# Mutations in a minibinder against a NO VEIN C-terminal domain-containing protein

A binder at this site has to cover the hydrophobic side chains of exposed helices while accommodating the charged residues among them and the backbone of a neighbouring strand. Burying nonpolar surface is generally favourable, but polar groups that lose their water need new partners. The target is a Protein NO VEIN C-terminal domain-containing protein from Bacteroidota, and the binder has 65 residues. Every structure and outcome described here is computed rather than measured.

Target sequence: MKSVSFEIPTEQLNKLLEMYPNKGKNSDVGNIAVMVAELYFKSLDPDSIFTRGSIDLQVTSKGRTENYEIKGTEDADIAWAKLKVSSRQCYDELVAGMILIRVTNIRNAKVILHFMKYGEDFTMVEEPRWSIKKVSNK

Starting binder: GDEDDAAANAAATARAFHSPAEIAKMRKQFEKELSDLKKDPGGLSPEDHRHSIILLEIMVPLLSR

Computed backbone of the complex, before any changes:
Amino acid sequence: MKSVSFEIPTEQLNKLLEMYPNKGKNSDVGNIAVMVAELYFKSLDPDSIFTRGSIDLQVTSKGRTENYEIKGTEDADIAWAKLKVSSRQCYDELVAGMILIRVTNIRNAKVILHFMKYGEDFTMVEEPRWSIKKVSNK
Amino acid sequence: GDEDDAAANAAATARAFHSPAEIAKMRKQFEKELSDLKKDPGGLSPEDHRHSIILLEIMVPLLSR
Repeated sequence: MKSVSFEIPTEQLNKLLEMYPNKGKNSDVGNIAVMVAELYFKSLDPDSIFTRGSIDLQVTSKGRTENYEIKGTEDADIAWAKLKVSSRQCYDELVAGMILIRVTNIRNAKVILHFMKYGEDFTMVEEPRWSIKKVSNK
Repeated sequence: GDEDDAAANAAATARAFHSPAEIAKMRKQFEKELSDLKKDPGGLSPEDHRHSIILLEIMVPLLSR
């Protein structure tokens, strides 16, 4: 597992948190984590091009395009118990080698990006659940 | 490896992989991108436009230090 420590000065952090102010809100947590990853990639290659959509982050850099799943947390550690896969598409991409970036400590100046690969750093297990359906009437 | 050695912050990452002359060029490039994006959203949704503006507003000062 490769881990990268990343510090955002207070003024810039405040701009980020003003855009995504709601603590514990999954969409705000996710958006902060994606922007942190984008800042990291832009610092490596200023010509990086980002696409966000069904894939959390797609990065085109130096003629190559890579897809990333981005999972943020306000916790300082990886918080393994909170890591979930939300779609079959995401599951299939991770199994095929898409990198998961876990971004921790996201509301503080010093964040950590953990680059994780299926089979090397994590595995996935099914979480069964039951759907409640209306009884059919004719 | 090299990314681990550069991990202090975005500016330190840039300084670990780029010369001072390259960093100055990067800053000017981001300043131009920011100026252009403020004038023309280029088909971005309002949310994506705001996100991209904030991203560049963070990057420019980081490279000026």

Each mutant is built on, and compared with, the best design so far, called the baseline. All mutations are in the binder.

## 1. N9F/E33S

Asn9, in the binder's short strand, grazes target Ser5, Phe6 and Glu7, while Glu33 in helix 2 forms a salt bridge with target Lys42. The pair is predicted to be very harmful and is discarded. No reliable complex emerges, so the added aromatic bulk and the removed charge cannot be judged separately.

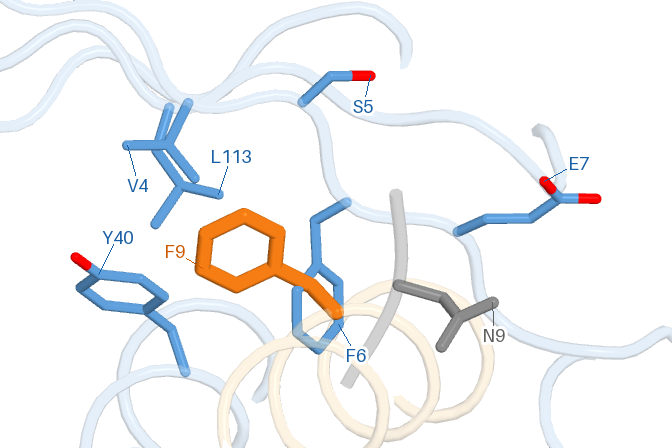
N9F on the earlier pose near target Ser5, Phe6 and Glu7, with the old side chain gray, the new one orange and target residues blue. These views use one predicted model apiece and draw its polar contacts as dashes; the text goes by what most predictions agree on, which may be fewer bonds.

## 2. T13R/Q29R/R65Q

Thr13 in helix 1 rests against target Tyr40, Ser43 and Leu44. Gln29 in helix 2 hydrogen-bonds to target Asp47 and the Pro46 backbone, and terminal Arg65 brushes target Pro9. The mutant underperforms in silico and is dropped. Arg13 reaches target Val4 and Tyr40 but leaves Ser43 and Leu44, and Gln65 has no stable partner. Arg29 gains a salt bridge to target Asp47 but loses the backbone bond, perhaps a poor exchange.

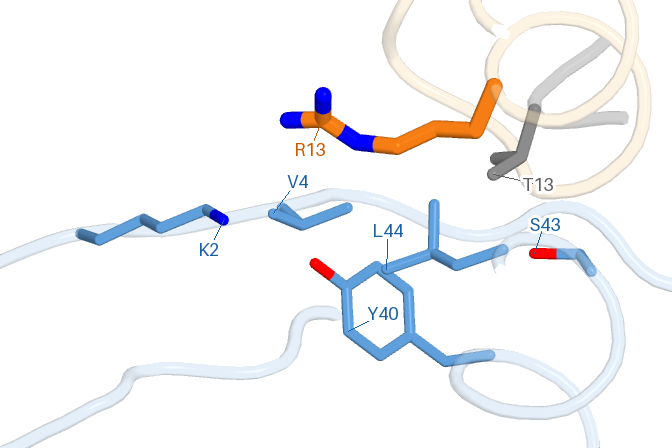
T13R with target Val4, Tyr40, Ser43 and Leu44.

## 3. E3D/A7S/E33D

Glu3 has no lasting target contact, Ala7 skims target Val4 and Ser5, and Glu33 pairs with target Lys42. Together the mutations are predicted to be harmful, and none is kept. No new residue holds a steady contact, and Gln29 loses its bond to target Asp47. Aspartate, a methylene shorter than glutamate, probably cannot reach the lysine.

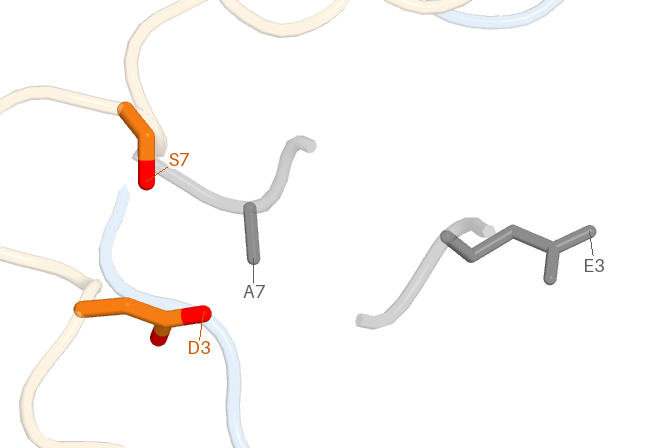
A7S and E3D, with the old binder laid onto the new pose and no target residue near enough to draw.

## 4. H18K/R65H

His18, in the loop after helix 1, hydrogen-bonds to the backbone of target Ser43 and Leu44; Arg65 is peripheral. This mutant underperforms in silico, leaving the baseline unchanged. Lys18 only grazes those residues, His65 finds no partner, and Thr13 and Phe17 both lose target Leu44. The histidine may hold this end of helix 1 in place in a way flexible lysine cannot.

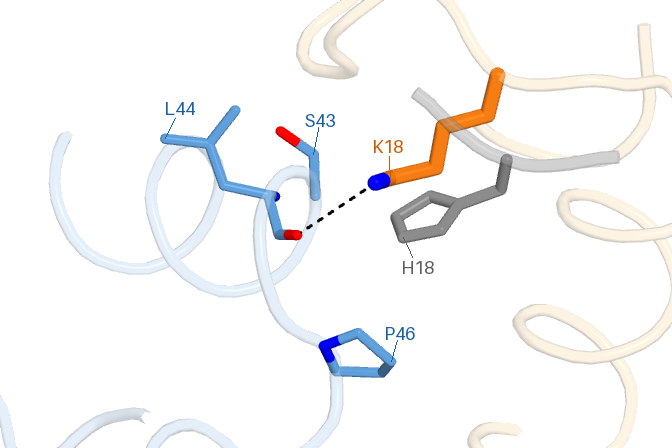
H18K with target Ser43, Leu44 and Pro46.

## 5. M26F/R50Y

Met26 in helix 2 lies against target Pro46, and Arg50 in helix 3 against target Met19. Introducing both aromatics is predicted to be severely harmful, and they are rejected. The complex cannot be modelled with confidence. Rigid rings may fit poorly where flexible chains adapt, though either could be responsible.

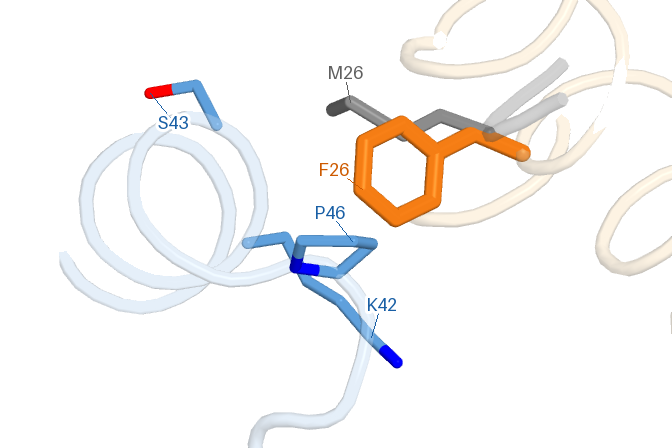
M26F on the earlier pose, with target Lys42, Ser43 and Pro46.

## 6. A10L/E47A

Ala10, at the start of helix 1, makes only glancing contact with target Phe6 and Glu7, as does Glu47 in helix 3 with target Met19 and Asn31. The mutant outperforms the baseline in silico and replaces it. Leu10 now nestles against target Phe6, Leu39 and Ser43, although Thr13 loses Ser43 and Leu44. Ala47 remains marginal. Leucine plausibly fills hydrophobic space that alanine leaves open, but its effect is not isolated.

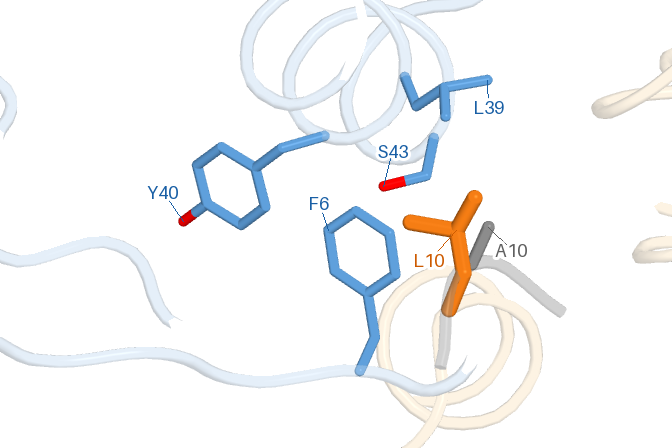
A10L with target Phe6, Leu39, Tyr40 and Ser43.

## 7. L55M/I58R

Both positions lie in helix 3, where Leu55 contacts target Met35, Glu38, Leu39 and Phe50, and Ile58 contacts target Gln12 and Leu39. The mutant underperforms badly in silico and is set aside. No dependable pose results. Placing a charge beside target Leu39 is a likely cost, and methionine may also fit less snugly than leucine.

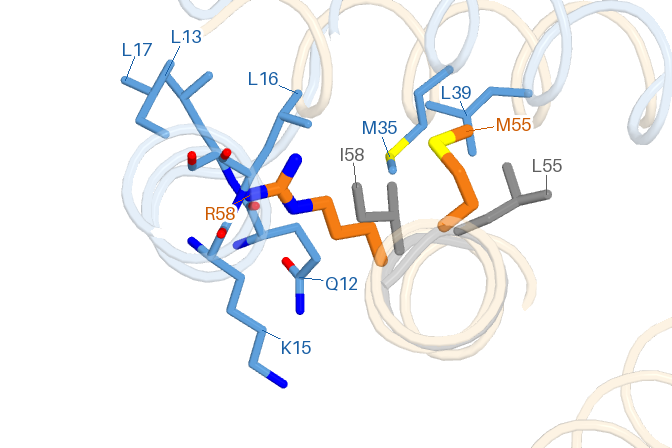
L55M and I58R on the earlier pose, with target Gln12, Leu16, Met35 and Leu39.

## 8. A8L/P61A

Ala8 in the strand shares a backbone hydrogen bond with target Ser5, and Pro61 in helix 3 touches target Gln12. This combination is predicted to be helpful and becomes the baseline. Leu8 pairs with the backbones of both target Ser3 and Ser5, while Ala61 meets target Pro9. Leu10 gains target Tyr40, and Ile54 gains target Leu16. Longer strand pairing and a helix relieved of proline could each contribute. The gain comes despite losing the Glu33 salt bridge and Gln29's backbone bond, so neither appears essential.

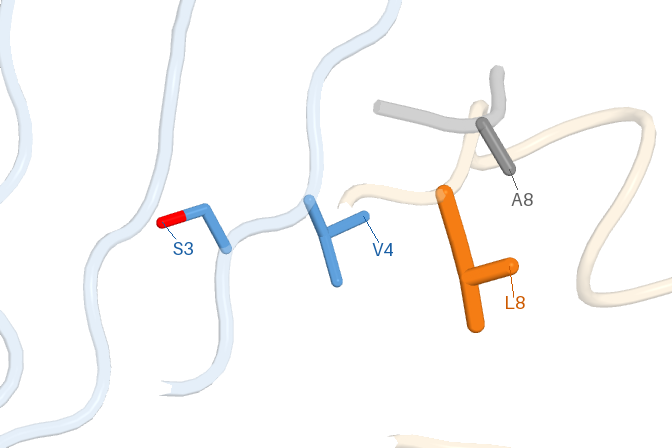
A8L with target Ser3 and Val4, the old binder laid onto the new pose.

## 9. I58L/A61V

Ile58 sits among target Ile8, Gln12 and Leu39, and Ala61 adjoins target Pro9. Conservative as they look, the mutations are predicted to be strongly harmful and are not retained. The binder's placement becomes uncertain. Position 58 may need isoleucine's particular shape, or valine, a weaker helix former than alanine, may disturb position 61.

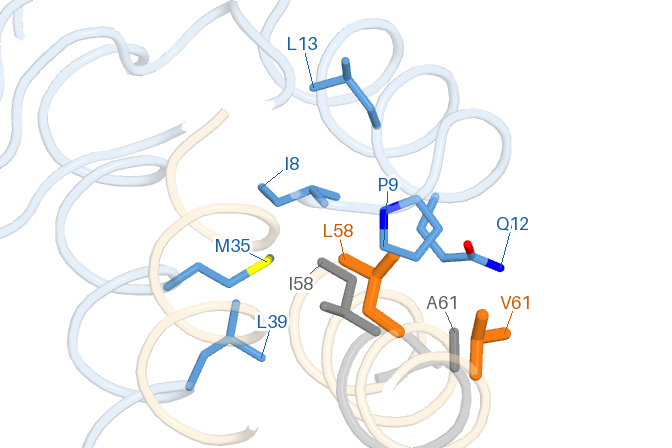
I58L and A61V on the earlier pose, with target Ile8, Pro9, Gln12 and Leu39.

## 10. F30Y/E57D/R65H

Phe30 in helix 2 covers target Lys42 and Pro46, Glu57 in helix 3 forms a salt bridge with target Lys15, and Arg65 is free. The mutant underperforms in silico and is discarded. Tyr30 keeps the packing and adds a hydrogen bond to the target Lys42 backbone, Asp57 keeps the salt bridge, and His65 stays unengaged. Apart from Met26 losing target Ser43, the contacts offer little explanation.

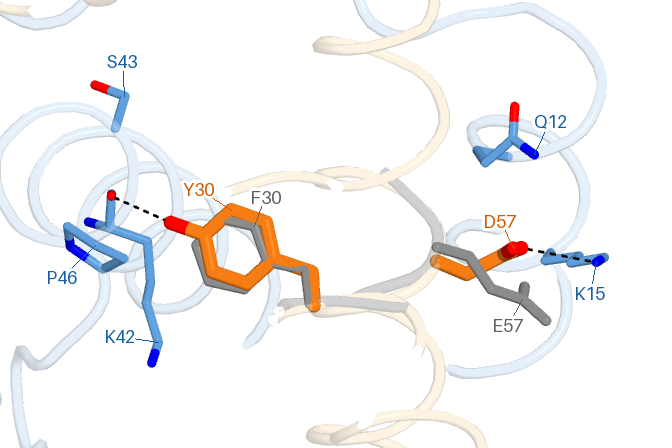
F30Y and E57D with target Lys15, Lys42 and Pro46.

## 11. D4N/A14L

Asp4, in the N-terminal loop, brushes target Lys2, and Ala14 in helix 1 brushes target Ser43. The predicted effect is very harmful, so the baseline stands. No trustworthy complex is obtained, and the faint original contacts do not explain so large a change.

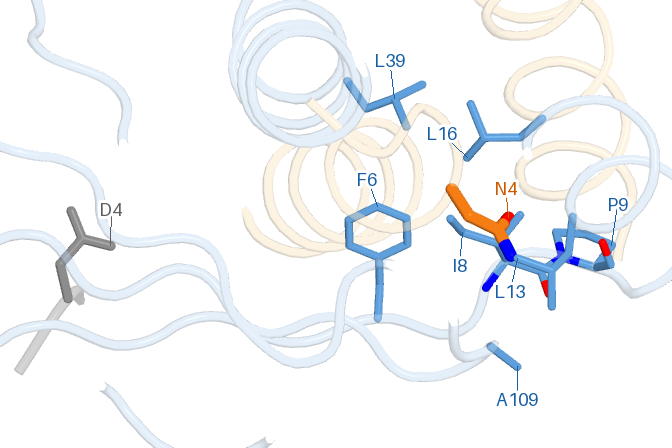
D4N on the earlier pose, with target Phe6, Ile8 and Pro9.

## 12. H18W/Q29W/M59Y

His18 bonds to the backbone of target Ser43 and Leu44, Gln29 bonds to target Asp47, and Met59 in helix 3 lies across target Leu39, Lys42 and Ser43. The mutant underperforms heavily in silico and is abandoned. Its binding mode is unresolved. Large rings may crowd this end of the target helix and displace its hydrogen-bond partners.

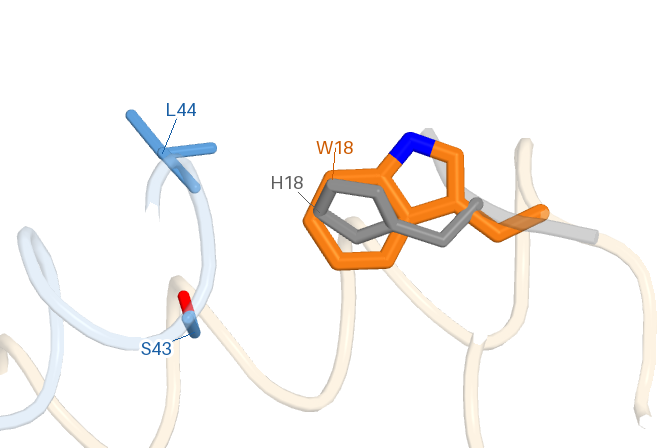
H18W on the earlier pose, with target Ser43 and Leu44.

## 13. L8A/L62I

Leu8 pairs through its backbone with target Ser3 and Ser5, and Leu62 in helix 3 contacts target Phe6 and Pro9. The change is predicted to be harmless but brings no gain, so the baseline is kept. Ala8 loses target Ser3, Ile62 loses target Phe6, and Asn9 gains a backbone bond to target Ser5. Because the strand pairs through its main chain, it may tolerate different side chains at position 8.

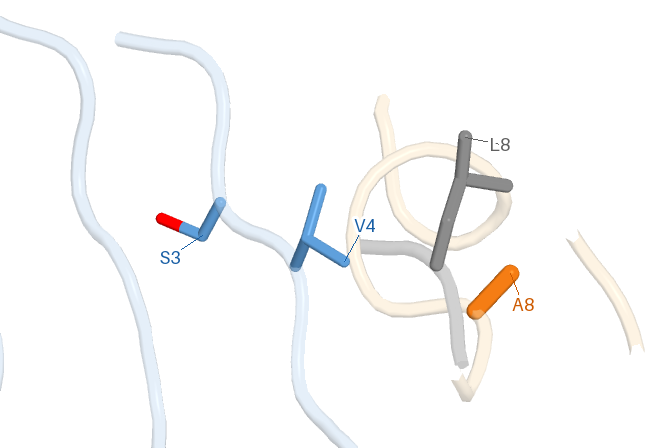
L8A with target Ser3 and Val4.

## 14. E33V/M59V/R65G

Glu33 now only grazes target Lys42, Met59 spans target Leu39, Lys42 and Ser43, and Arg65 has no steady partner. These mutations are predicted to be highly harmful and are rejected. No pose is well supported. Valine lacks methionine's reach, and valines in helices 2 and 3 might also weaken the fold.

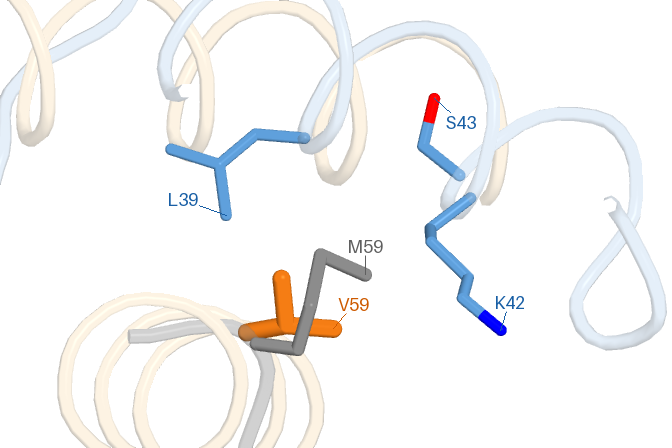
M59V on the earlier pose, with target Leu39, Lys42 and Ser43.

## 15. D4N/H51K/I54L

Asp4 lies near target Lys2. In helix 3, His51 contacts target Met19 and Met35 and hydrogen-bonds to Tyr20 and Glu38, while Ile54 contacts target Lys15, Leu16, Met19 and Met35. The mutant underperforms by a wide margin in silico and is dropped. It gives no credible complex. Lysine may be a poor substitute for a ring that both packs and hydrogen-bonds, but I54L is not excluded, and D4N also appears in mutant 11.

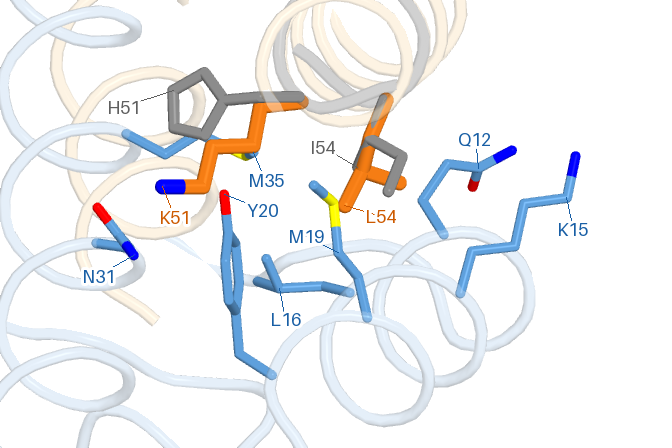
H51K and I54L on the earlier pose, with target Leu16, Met19, Tyr20 and Met35.

## 16. A7N/N9T/A14I

All three original residues make light contacts: Ala7 with target Ser3, Asn9 with target Ser5 and Phe6, and Ala14 with target Ser43. The set is predicted to be helpful and is carried forward. Ile14 settles against target Ser43, Asn7 and Thr9 remain peripheral, and Leu10 loses target Leu39. Added packing at position 14 and threonine's preference for strands are both plausible causes. Bulk alone is an insufficient explanation, since mutant 11 places leucine at position 14, albeit alongside D4N.

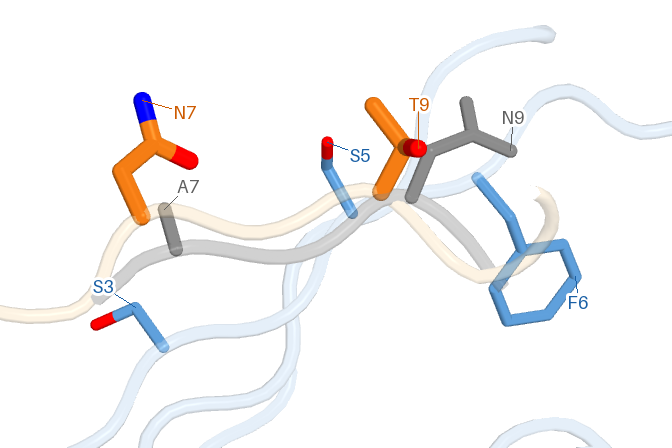
N9T and A7N with target Ser3, Ser5 and Phe6.

## 17. L10F/L55K

Leu10 is surrounded by target Val4, Phe6, Tyr40 and Ser43, and its backbone bonds to target Ser5. Leu55 rests on target Met35, Glu38 and Leu39. The mutant underperforms drastically in silico and is not kept. No reliable arrangement is found. Phenylalanine may overfill its space, and lysine would bring charge onto largely nonpolar surface, despite the nearby glutamate.

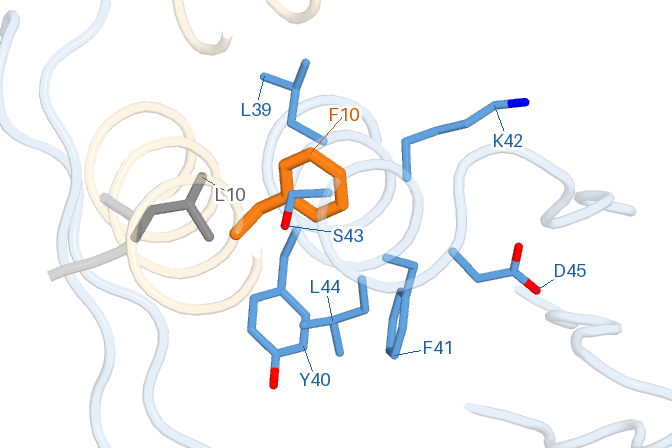
L10F on the earlier pose, with target Leu39, Tyr40 and Ser43.

## 18. T13Y/F17L/I58M

Thr13 skims target Val4, Tyr40 and Leu44, Phe17 in helix 1 leans on target Leu44, and Ile58 contacts target Ile8, Gln12 and Leu39. The combination is predicted to be harmful and is discarded. Tyr13 engages target Tyr40 and Leu17 keeps Leu44, but Met58 loses Ile8. Leu8 and Leu10 lose their backbone bonds to target Ser5, and Leu10 also loses Tyr40. Tyrosine may be displacing the strand, a cost that the restored Gln29 backbone bond and Glu33 salt bridge apparently do not offset.

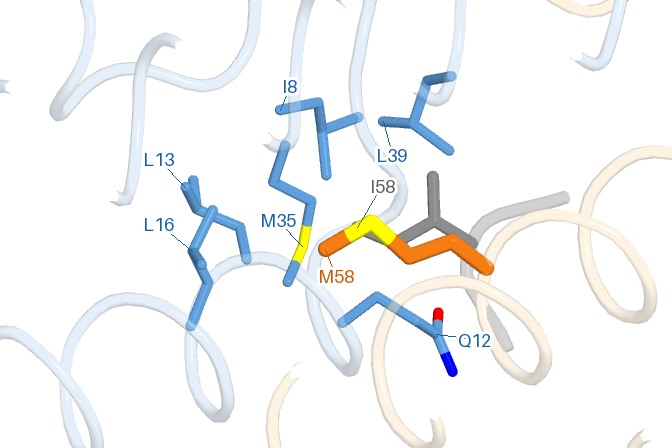
I58M with target Ile8, Gln12 and Leu39.

## 19. L8I/H51Y

Leu8 pairs with the backbone of target Ser3 and Ser5, while His51 contacts target Met19 and Met35 and bonds to Tyr20 and Glu38. The mutant outperforms the baseline in silico and is adopted. Ile8 preserves the strand pairing. Tyr51 fits among target Met19, Tyr20, Met35, Glu38 and Arg52, hydrogen-bonding to Glu38, Arg52 and the Met35 backbone. Glu57 gains target Gln12, and Ile54 loses Met19. A larger ring with a polar tip probably suits this mixed pocket, although isoleucine's strand preference may contribute.

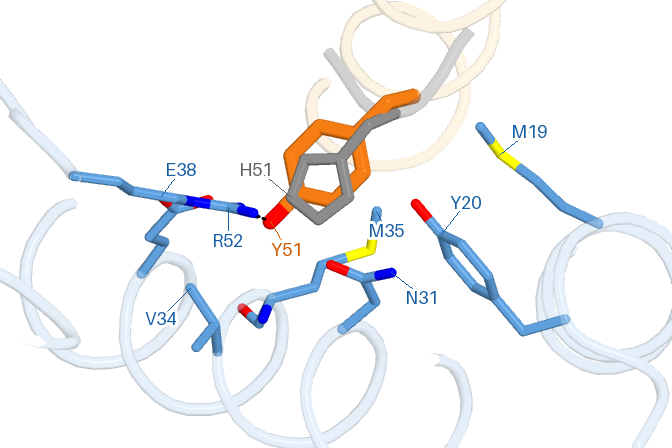
H51Y with target Met19, Tyr20, Met35, Glu38 and Arg52.

## Final design and interface preferences

Mutant 19 is the best design overall, carrying A7N/A8I/N9T/A10L/A14I/E47A/H51Y/P61A. It far outperforms the starting binder in silico, and its interface is predicted with confidence.

Final binder: GDEDDANITLAATIRAFHSPAEIAKMRKQFEKELSDLKKDPGGLSPADHRYSIILLEIMVALLSR

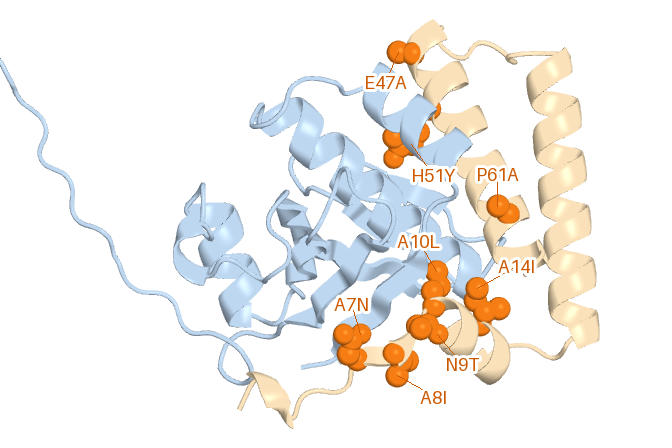
The final complex, with the target pale blue, the binder pale orange and side chains that differ from the start as orange spheres.

The predictions favour a hydrophobic face on binder helix 3, with Ile54, Leu55, Ile58 and Met59 covering target Leu16, Met35 and Leu39. Beside it, they favour a hydrogen-bonding aromatic at position 51, alanine at 61 and an acid at 57 facing target Lys15.

At the other edge, they favour backbone pairing with target Ser3 and Ser5, supported by medium-sized aliphatic residues, Leu10 and Ile14. Phe17, His18, Met26 and Phe30 enclose target Lys42 to Pro46, with histidine bonding to the backbone.

Because every mutant combines mutations, these preferences remain inferences. The predictions argue against charge at binder positions 55 and 58, replacing His18, large rings at 10, 26 or 59, and trading strand pairing for peripheral salt bridges. Even mutants with conservative hydrophobic swaps at 54, 55 and 58 fare poorly, suggesting that this target selects for shape as well as hydrophobicity.